Q: The target is the polymerase beta nucleotidyltransferase domain-containing protein from Oligella: MRPSEALAKHNQDVKNIFSKYPLIKNPKVFGSVSRGEDTEESDIDFLIQAERGVTLFMVSRLKNELSELLGIDVDIVTENQLPPKHKNEIIETAISL

The starting binder is a nanobody, numbered sequentially along its chain: EVQLVESGGGVVQPGRSLRLSCAASGFTLSDYSTHWVRQAPGKGLEWIGNINYEGLTYYNPSLKSLVTISRDDSTNTLYLQMNSLRAEDTAIYYCARRITPYGKYDSPFENLYWGKGTLVTVSS

A model of the two together, with the target as the first chain:
Amino acid sequence: MRPSEALAKHNQDVKNIFSKYPLIKNPKVFGSVSRGEDTEESDIDFLIQAERGVTLFMVSRLKNELSELLGIDVDIVTENQLPPKHKNEIIETAISL
Amino acid sequence: EVQLVESGGGVVQPGRSLRLSCAASGFTLSDYSTHWVRQAPGKGLEWIGNINYEGLTYYNPSLKSLVTISRDDSTNTLYLQMNSLRAEDTAIYYCARRITPYGKYDSPFENLYWGKGTLVTVSS
């Protein structure tokens, strides 16, 4: 099952997991998964807005919960962690959950 | 030789609908992901959406309710249907194909083979 299919199948469960982290805002999906151009070996990339107080442990726990739910490697990044070359394009075209 | 030729542009009144076509040659559309992109005067590129090799469509969230992408495999032609056109929809519209059928692309604009574009002007 491709990550894009898994994300569509588990959409509500993904939203429920994010809701457990009120300081992690506006989760979006970007990259090949958000456009159905992914393969079965692709990761899922989430773009988030981290409010003050978000810790590395919170992000790691969120990442693990999402990976366990989806059966797929998950990356979680903030806007400041995006590579400068594509940053604006990724932010503008990322898709809300 | 891979070619993408857009057509159907022109001057259209606000509120009207318009369908753009992209005739593909040198490859089969259903083997690739193909995209519609536009560039308004003085602005950067704006990704409209794509249709992947399985025929599934994906859209820029800001345009999702206004556009529909479709593909006719018998004529190897990609379409963009635009409804309720507004002055801000004035732009050069391009169709584009990924260089490879699929892969890891962080940006919607990476590794595209571009058409020449067709101008749409929305004006009274």

A: Every structure and outcome here comes from prediction, not from measurement.

Q: Does L29I damage the interface?

A: No, binding likely holds, and the baseline stays. Neither leucine nor isoleucine at this CDR1 position makes steady contact with the target. Binder Lys104 gains a salt bridge to target Asp45, with no evident benefit.

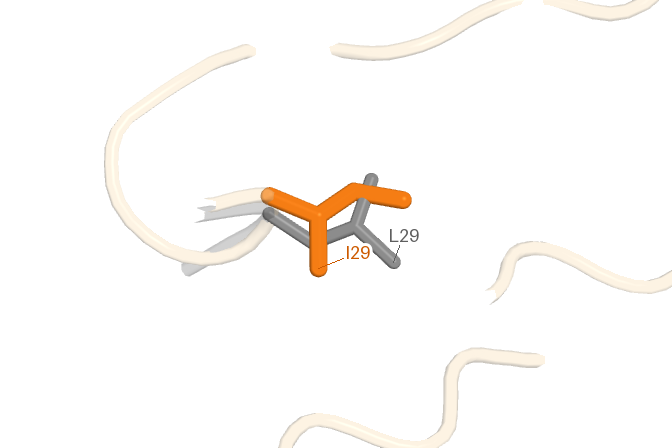
L29I, with no target residue near enough to draw; close-ups show the old side chain in gray, the new in orange and target residues in blue. These views use one predicted model apiece and draw its polar contacts as dashes; only those that persist from model to model count as bonds in the text.

Q: Would F109L give me a better binder than I have now?

A: Yes, it is predicted to be better, and it becomes the baseline. Both side chains at this CDR3 position rest against target Glu89. The smaller leucine may fit there more easily, but the contacts alone do not explain the gain.

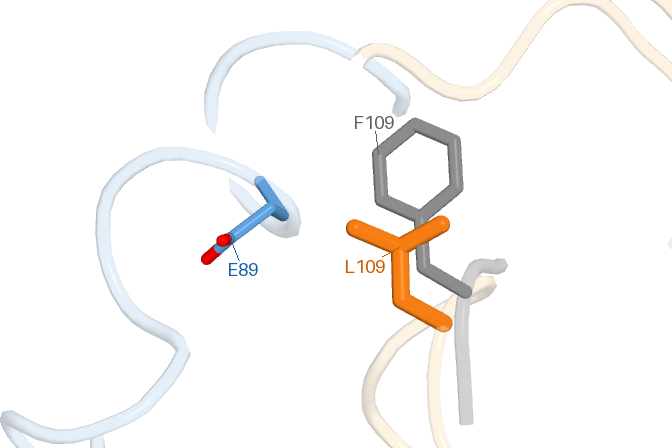
F109L beside target Glu89.

Q: Is Y102F predicted to strengthen or weaken binding?

A: Neither; predicted binding stays about the same, so the binder keeps Tyr102 in CDR3. Either ring lies against target Thr39, which suggests that the hydroxyl adds little in this pose.

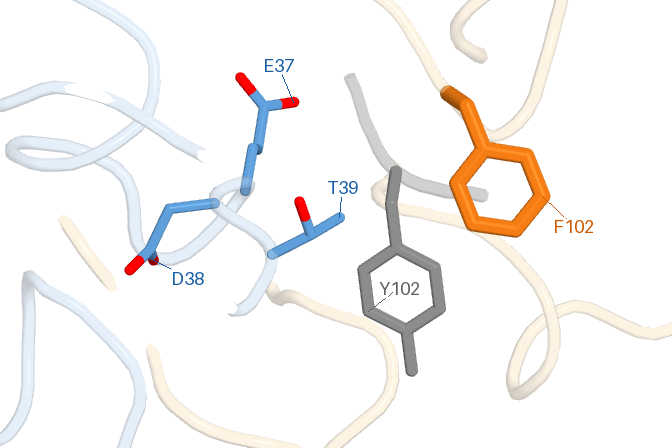
Y102F with target Glu37, Asp38 and Thr39.

Q: Up, down or flat: how does S33N/K104R/Y105W affect binding?

A: Far down in the prediction, so the baseline stands. Binder Ser33 in CDR1 hydrogen-bonds to target Glu37. In CDR3, Lys104 forms a salt bridge with target Asp43, and the Tyr105 backbone hydrogen-bonds to target Ser32 and Arg35. All three replacements add bulk, and the variant has no reliable pose, but this step cannot assign the loss to any one of them.

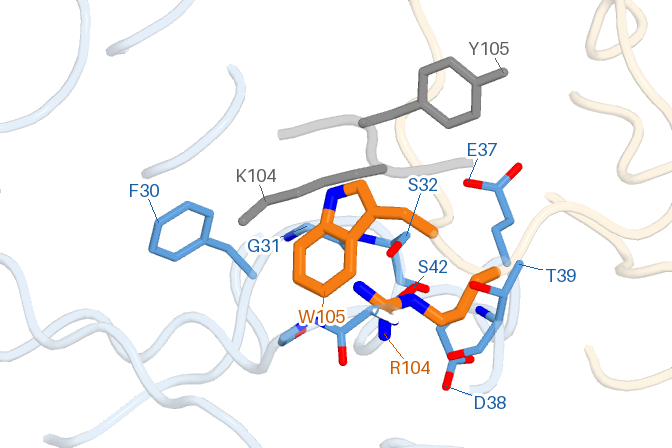
K104R/Y105W laid onto the baseline pose, with target residues including Ser32, Glu37 and Asp43.

Q: Does N52Y bind more tightly or more loosely than the baseline?

A: Much more loosely, by prediction, and it is dropped. Asn52 in CDR2 hydrogen-bonds to the backbone of target Gly36. With tyrosine, the binder's placement becomes uncertain. A large ring probably cannot reproduce the short amide's close approach to the target's main chain.

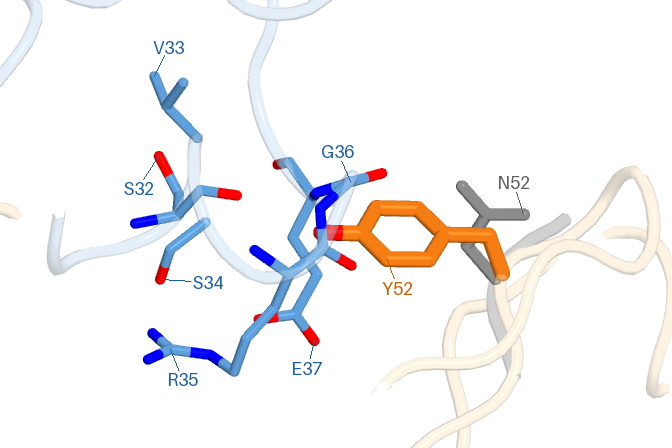
N52Y laid onto the baseline pose, with target Ser32 through Glu37.

Q: Does Y58Q harm the interface?

A: Yes, binding likely suffers badly, and the baseline is unchanged. Tyr58 in CDR2 lies across target Ser34, Arg35 and Gly36. Glutamine yields no dependable pose, plausibly because a flexible polar chain cannot supply the ring's broad packing surface.

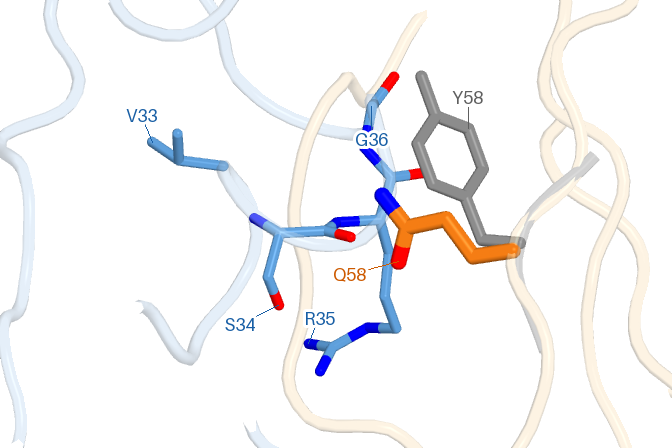
Y58Q laid onto the baseline pose, with target Val33 through Gly36.

Q: Would ordering S33N/H35Y/Y59T get me a better binder?

A: No, a much worse one is expected, so none of these is kept. Binder Ser33 and His35 in CDR1 both hydrogen-bond to target Glu37, while Tyr59 in CDR2 only grazes target Ile95. The variant cannot be placed with confidence. Enlarging two partners of one carboxylate may crowd it, although the replacements are not separated here.

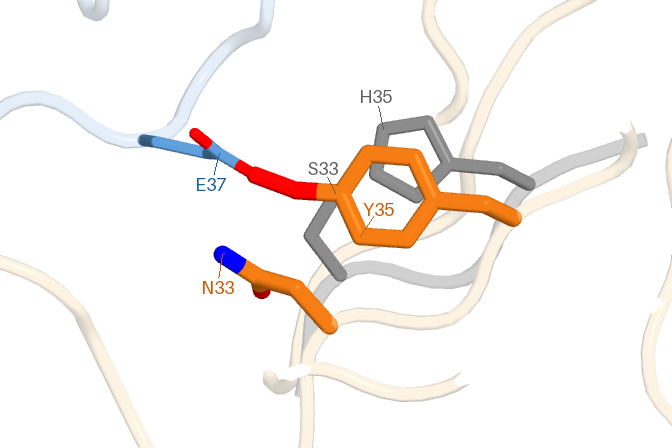
S33N/H35Y with target Glu37.

Q: Should N50D strengthen or weaken binding?

A: It is predicted to weaken it greatly, and it is set aside. Asn50 in CDR2 hydrogen-bonds to the backbone of target Arg35, and no clear pose emerges with aspartate. The shape is nearly the same, but aspartate cannot donate a side-chain hydrogen bond and brings negative charge near target Glu37. Either could account for the loss.

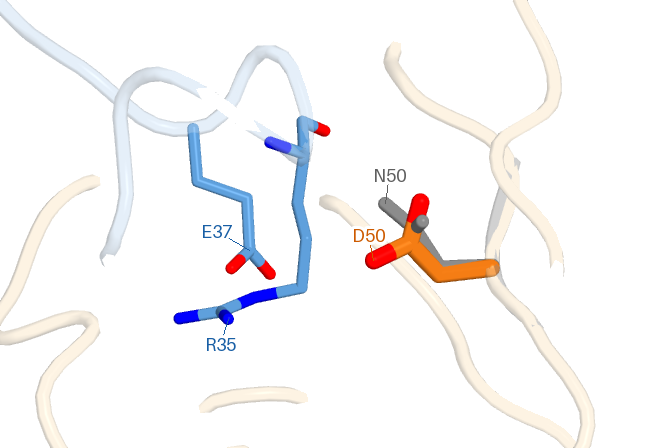
N50D laid onto the baseline pose, with target Arg35 and Glu37.

Q: Does binding go up, go down or stay flat with Y58R?

A: Predicted binding goes sharply down, so the binder keeps Tyr58. Its packing over target Ser34, Arg35 and Gly36 gives way to an uncertain pose. A positive charge near target Arg35 may hurt, but neutral glutamine also fares badly, so the missing ring is the simpler explanation.

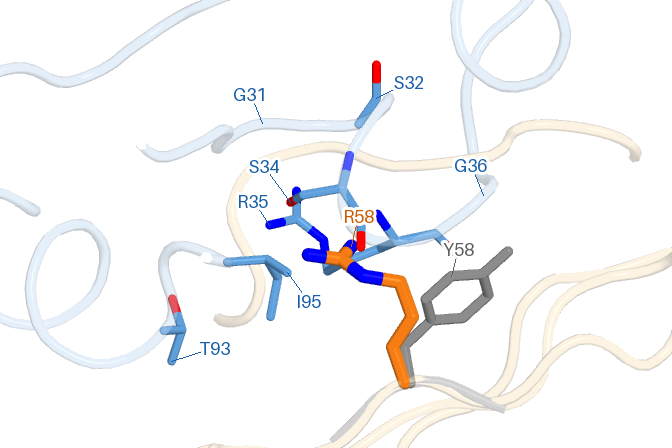
Y58R laid onto the baseline pose, with target residues including Ser34, Arg35 and Gly36.

Q: Is S33Y a tighter or looser binder than the baseline?

A: Far looser, as modelled, and it is not kept. Binder Ser33 sits against target Glu37 and hydrogen-bonds to it, whereas the tyrosine variant has no trustworthy pose. Space is probably limited here, which would also fit both combinations containing S33N.

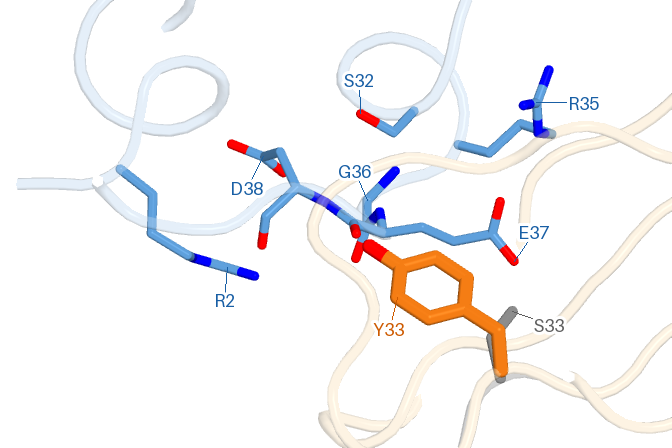
S33Y laid onto the baseline pose, with target residues including Gly36, Glu37 and Asp38.

Q: Does Y53K/Y58F/I99V damage the interface?

A: No, it likely benefits binding, and all three enter the baseline. In CDR2, Lys53 gives up the tyrosine's hydrogen bond to target Arg2, while Phe58 preserves the packing on target Ser34, Arg35 and Gly36. Position 99 in CDR3 has no steady target contact before or after.

The pose shifts. Binder Tyr102 leaves target Thr39 to hydrogen-bond with target Glu37, and binder Lys104 settles against target Phe30 and Asp45. Two like-charge pairs also separate: binder Glu54 from target Glu5, and binder Arg98 from target Arg35. These rearrangements may explain the gain, but no single replacement can take the credit.

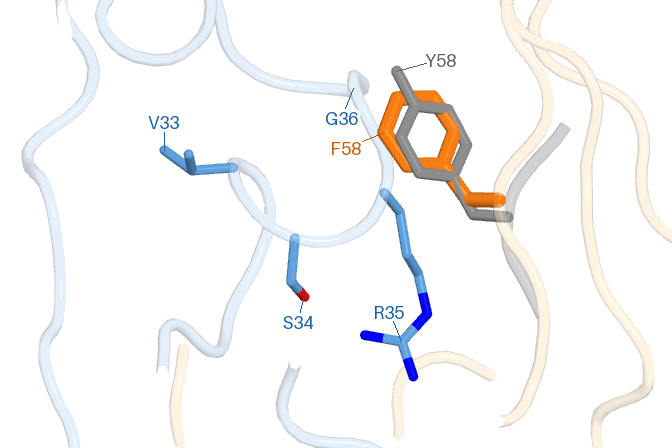
Y58F with target Val33 through Gly36.

Q: Would N50D/E54Y/F58Q give me a better binder?

A: No, the prediction is a far worse one, and the baseline holds. This step alters three CDR2 contacts: Asn50's hydrogen bond to the target Arg35 backbone, Glu54's salt bridge with target Arg2, and Phe58's packing across target Ser34 to Gly36. No convincing pose remains. Aspartate at 50 and glutamine at 58 each do badly alone on an earlier baseline, so this says little about E54Y.

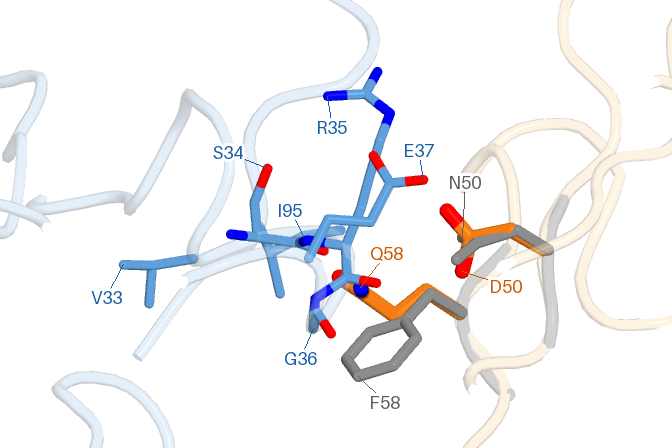
N50D/F58Q laid onto the baseline pose, with target Val33 through Glu37 and Ile95.

Q: Is L109F predicted to strengthen or weaken binding?

A: It is predicted to weaken it, so binder Leu109 stays. Leucine now only brushes target Glu89, and phenylalanine packs against it more fully. However, the pose shifts: among other changes, binder Tyr102 loses its bond to target Glu37, and binder Arg98 nears target Arg35. Leucine is now favored in two backgrounds, so more contact here need not help.

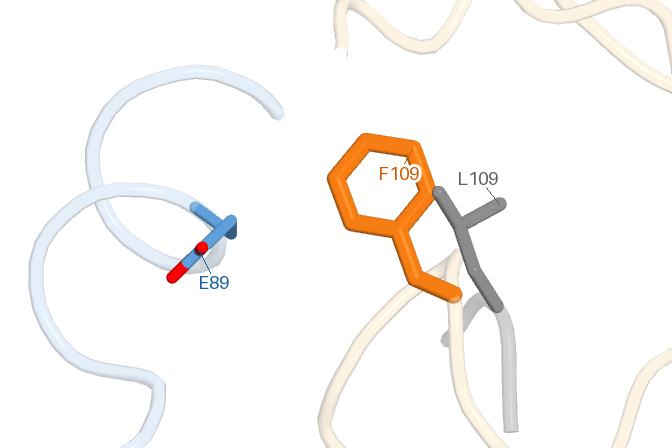
L109F beside target Glu89.

Q: Up, down or flat for E54L?

A: Down, according to the prediction, and binder Glu54 is retained. Its salt bridge with target Arg2 is reduced to a glancing touch from leucine. The pose also moves, taking binder Phe58 off target Ser34. The charge pairing probably helps hold CDR2 in place, which a hydrophobic side chain does less well.

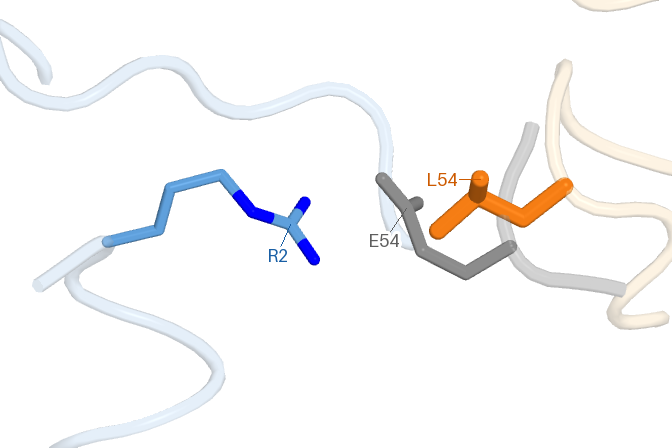
E54L beside target Arg2.

Q: Does N50F bind more tightly or more loosely?

A: It is expected to bind far more loosely, and it is discarded. Phenylalanine's side chain cannot make binder Asn50's hydrogen bond to the target Arg35 backbone, and the pose is left unresolved. The ring is probably also too large for this spot.

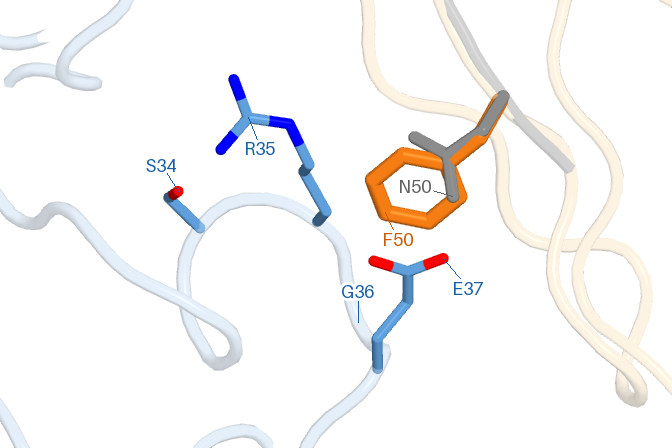
N50F laid onto the baseline pose, with target Ser34 through Glu37.

Q: Does N50S hurt the interface?

A: Yes, binding likely suffers, though less than with aspartate or phenylalanine, and binder Asn50 stays. Serine still hydrogen-bonds to the target Arg35 backbone, and binder His35 gains packing on target Glu37. But binder Asn52 loses its bond to target Gly36, and framework Pro61 comes off target Ile95. Asparagine may have the reach to make its bond while preserving those other contacts.

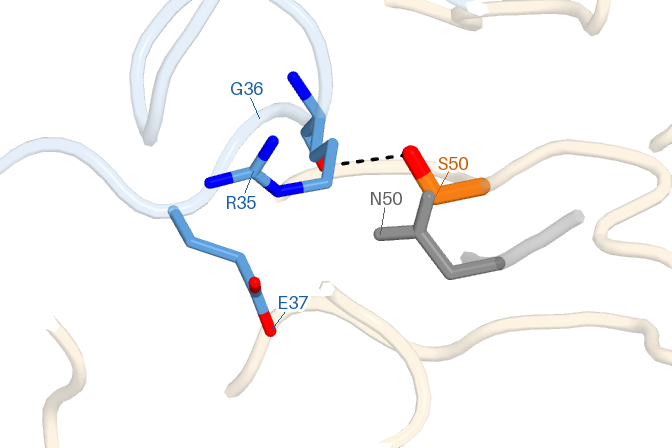
N50S with target Arg35, Gly36 and Glu37.

Q: Would ordering F58Y improve on my current binder?

A: No, it is predicted to be equivalent, so the baseline keeps Phe58. Both rings cover target Ser34, Arg35 and Gly36, although the pose shifts and binder Tyr102 trades target Glu37 for Thr39. The ring seems to matter more than the hydroxyl, and Y58F alone is unlikely to explain the gain from Y53K/Y58F/I99V.

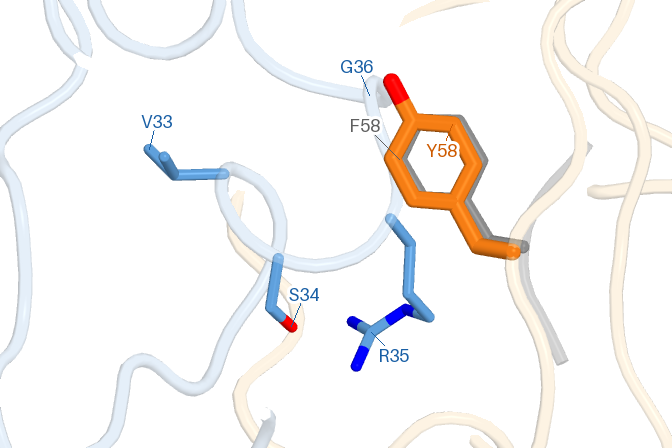
F58Y with target Val33 through Gly36.

Q: Should K104R strengthen or weaken binding?

A: Neither; computed binding is about the same, and binder Lys104 remains. Lysine packs against target Phe30 and Asp45 and forms salt bridges with target Asp45 and Asp75. Arginine, in a shifted pose, keeps only the Asp45 bridge, so a positive charge near these acids may be enough. That points toward S33N or Y105W in the earlier combination with K104R, although the baseline differs.

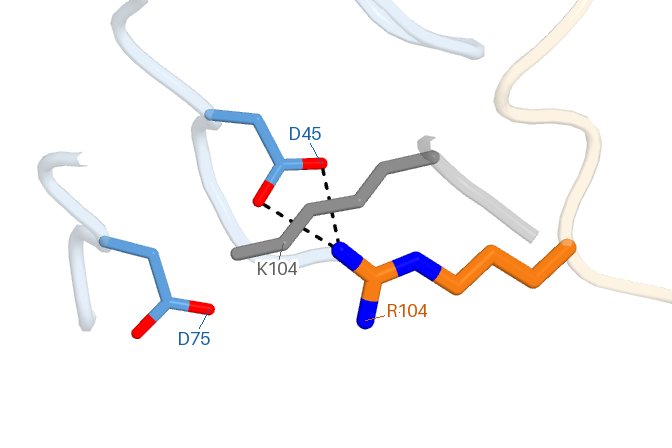
K104R with target Asp45 and Asp75, the old binder laid onto the new pose.

Q: Up, down or flat: what does P108N do to binding?

A: Predicted binding goes far up, and this becomes the baseline. Pro108 in CDR3 simply rests against target Arg35. Asparagine packs against target Arg35 and Glu89, hydrogen-bonds to both and to target Thr93, and bonds to Glu89 through its backbone as well. Proline has neither a polar side chain nor a backbone NH, which probably explains why asparagine suits this polar patch so much better.

The pose shifts too. Framework Asn60 meets target Thr93, and binder Gly103 forms a backbone-to-backbone bond with target Glu37. Binder Tyr102 loses its bond to that glutamate, and binder Lys104 its packing on target Phe30 and Asp45.

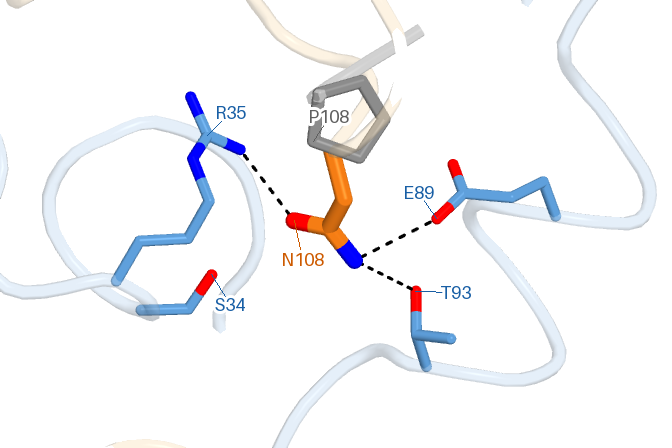
P108N with target Ser34, Arg35, Glu89 and Thr93.

Q: Which design is best overall?

A: The one carrying Y53K/Y58F/I99V/P108N/F109L, which has a confidently modelled interface and is predicted to bind far better than the start. Its sequence is: EVQLVESGGGVVQPGRSLRLSCAASGFTLSDYSTHWVRQAPGKGLEWIGNINKEGLTFYNPSLKSLVTISRDDSTNTLYLQMNSLRAEDTAIYYCARRVTPYGKYDSNLENLYWGKGTLVTVSS

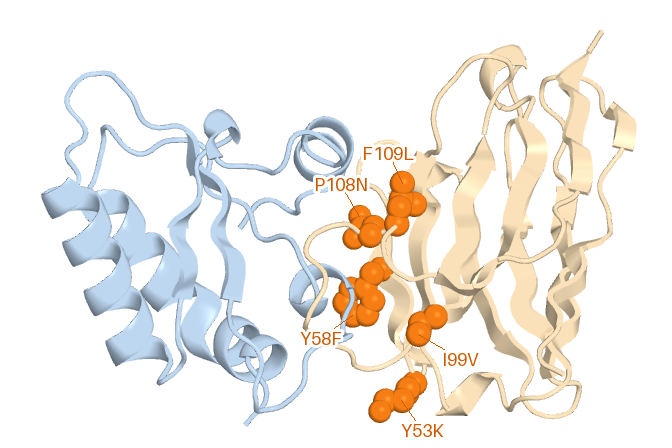
The whole final complex, with the target in pale blue, the binder in pale orange and side chains that differ from the start as orange spheres.

Q: What does this target want from a binder?

A: The predictions favor a close polar fit around target Ser34 to Glu37. Binder Ser33, His35 and Arg98 hold target Glu37, while binder Asn50 and Asn52 hydrogen-bond to the neighboring target backbone. An aromatic ring at binder position 58, either phenylalanine or tyrosine, covers target Ser34 to Gly36, and binder Glu54 pairs with target Arg2.

In CDR3, they favor asparagine at 108 to link target Arg35, Glu89 and Thr93, and leucine over phenylalanine at 109. On the baselines where they are compared, tyrosine and phenylalanine serve equally at 102, as do lysine and arginine at 104.

The changes to avoid in the binder, by these predictions, are bulky rings at 33, 50 or 52, an acid or a shorter side chain at 50, a hydrophobic replacement for the charge at 54, and loss of the ring at 58.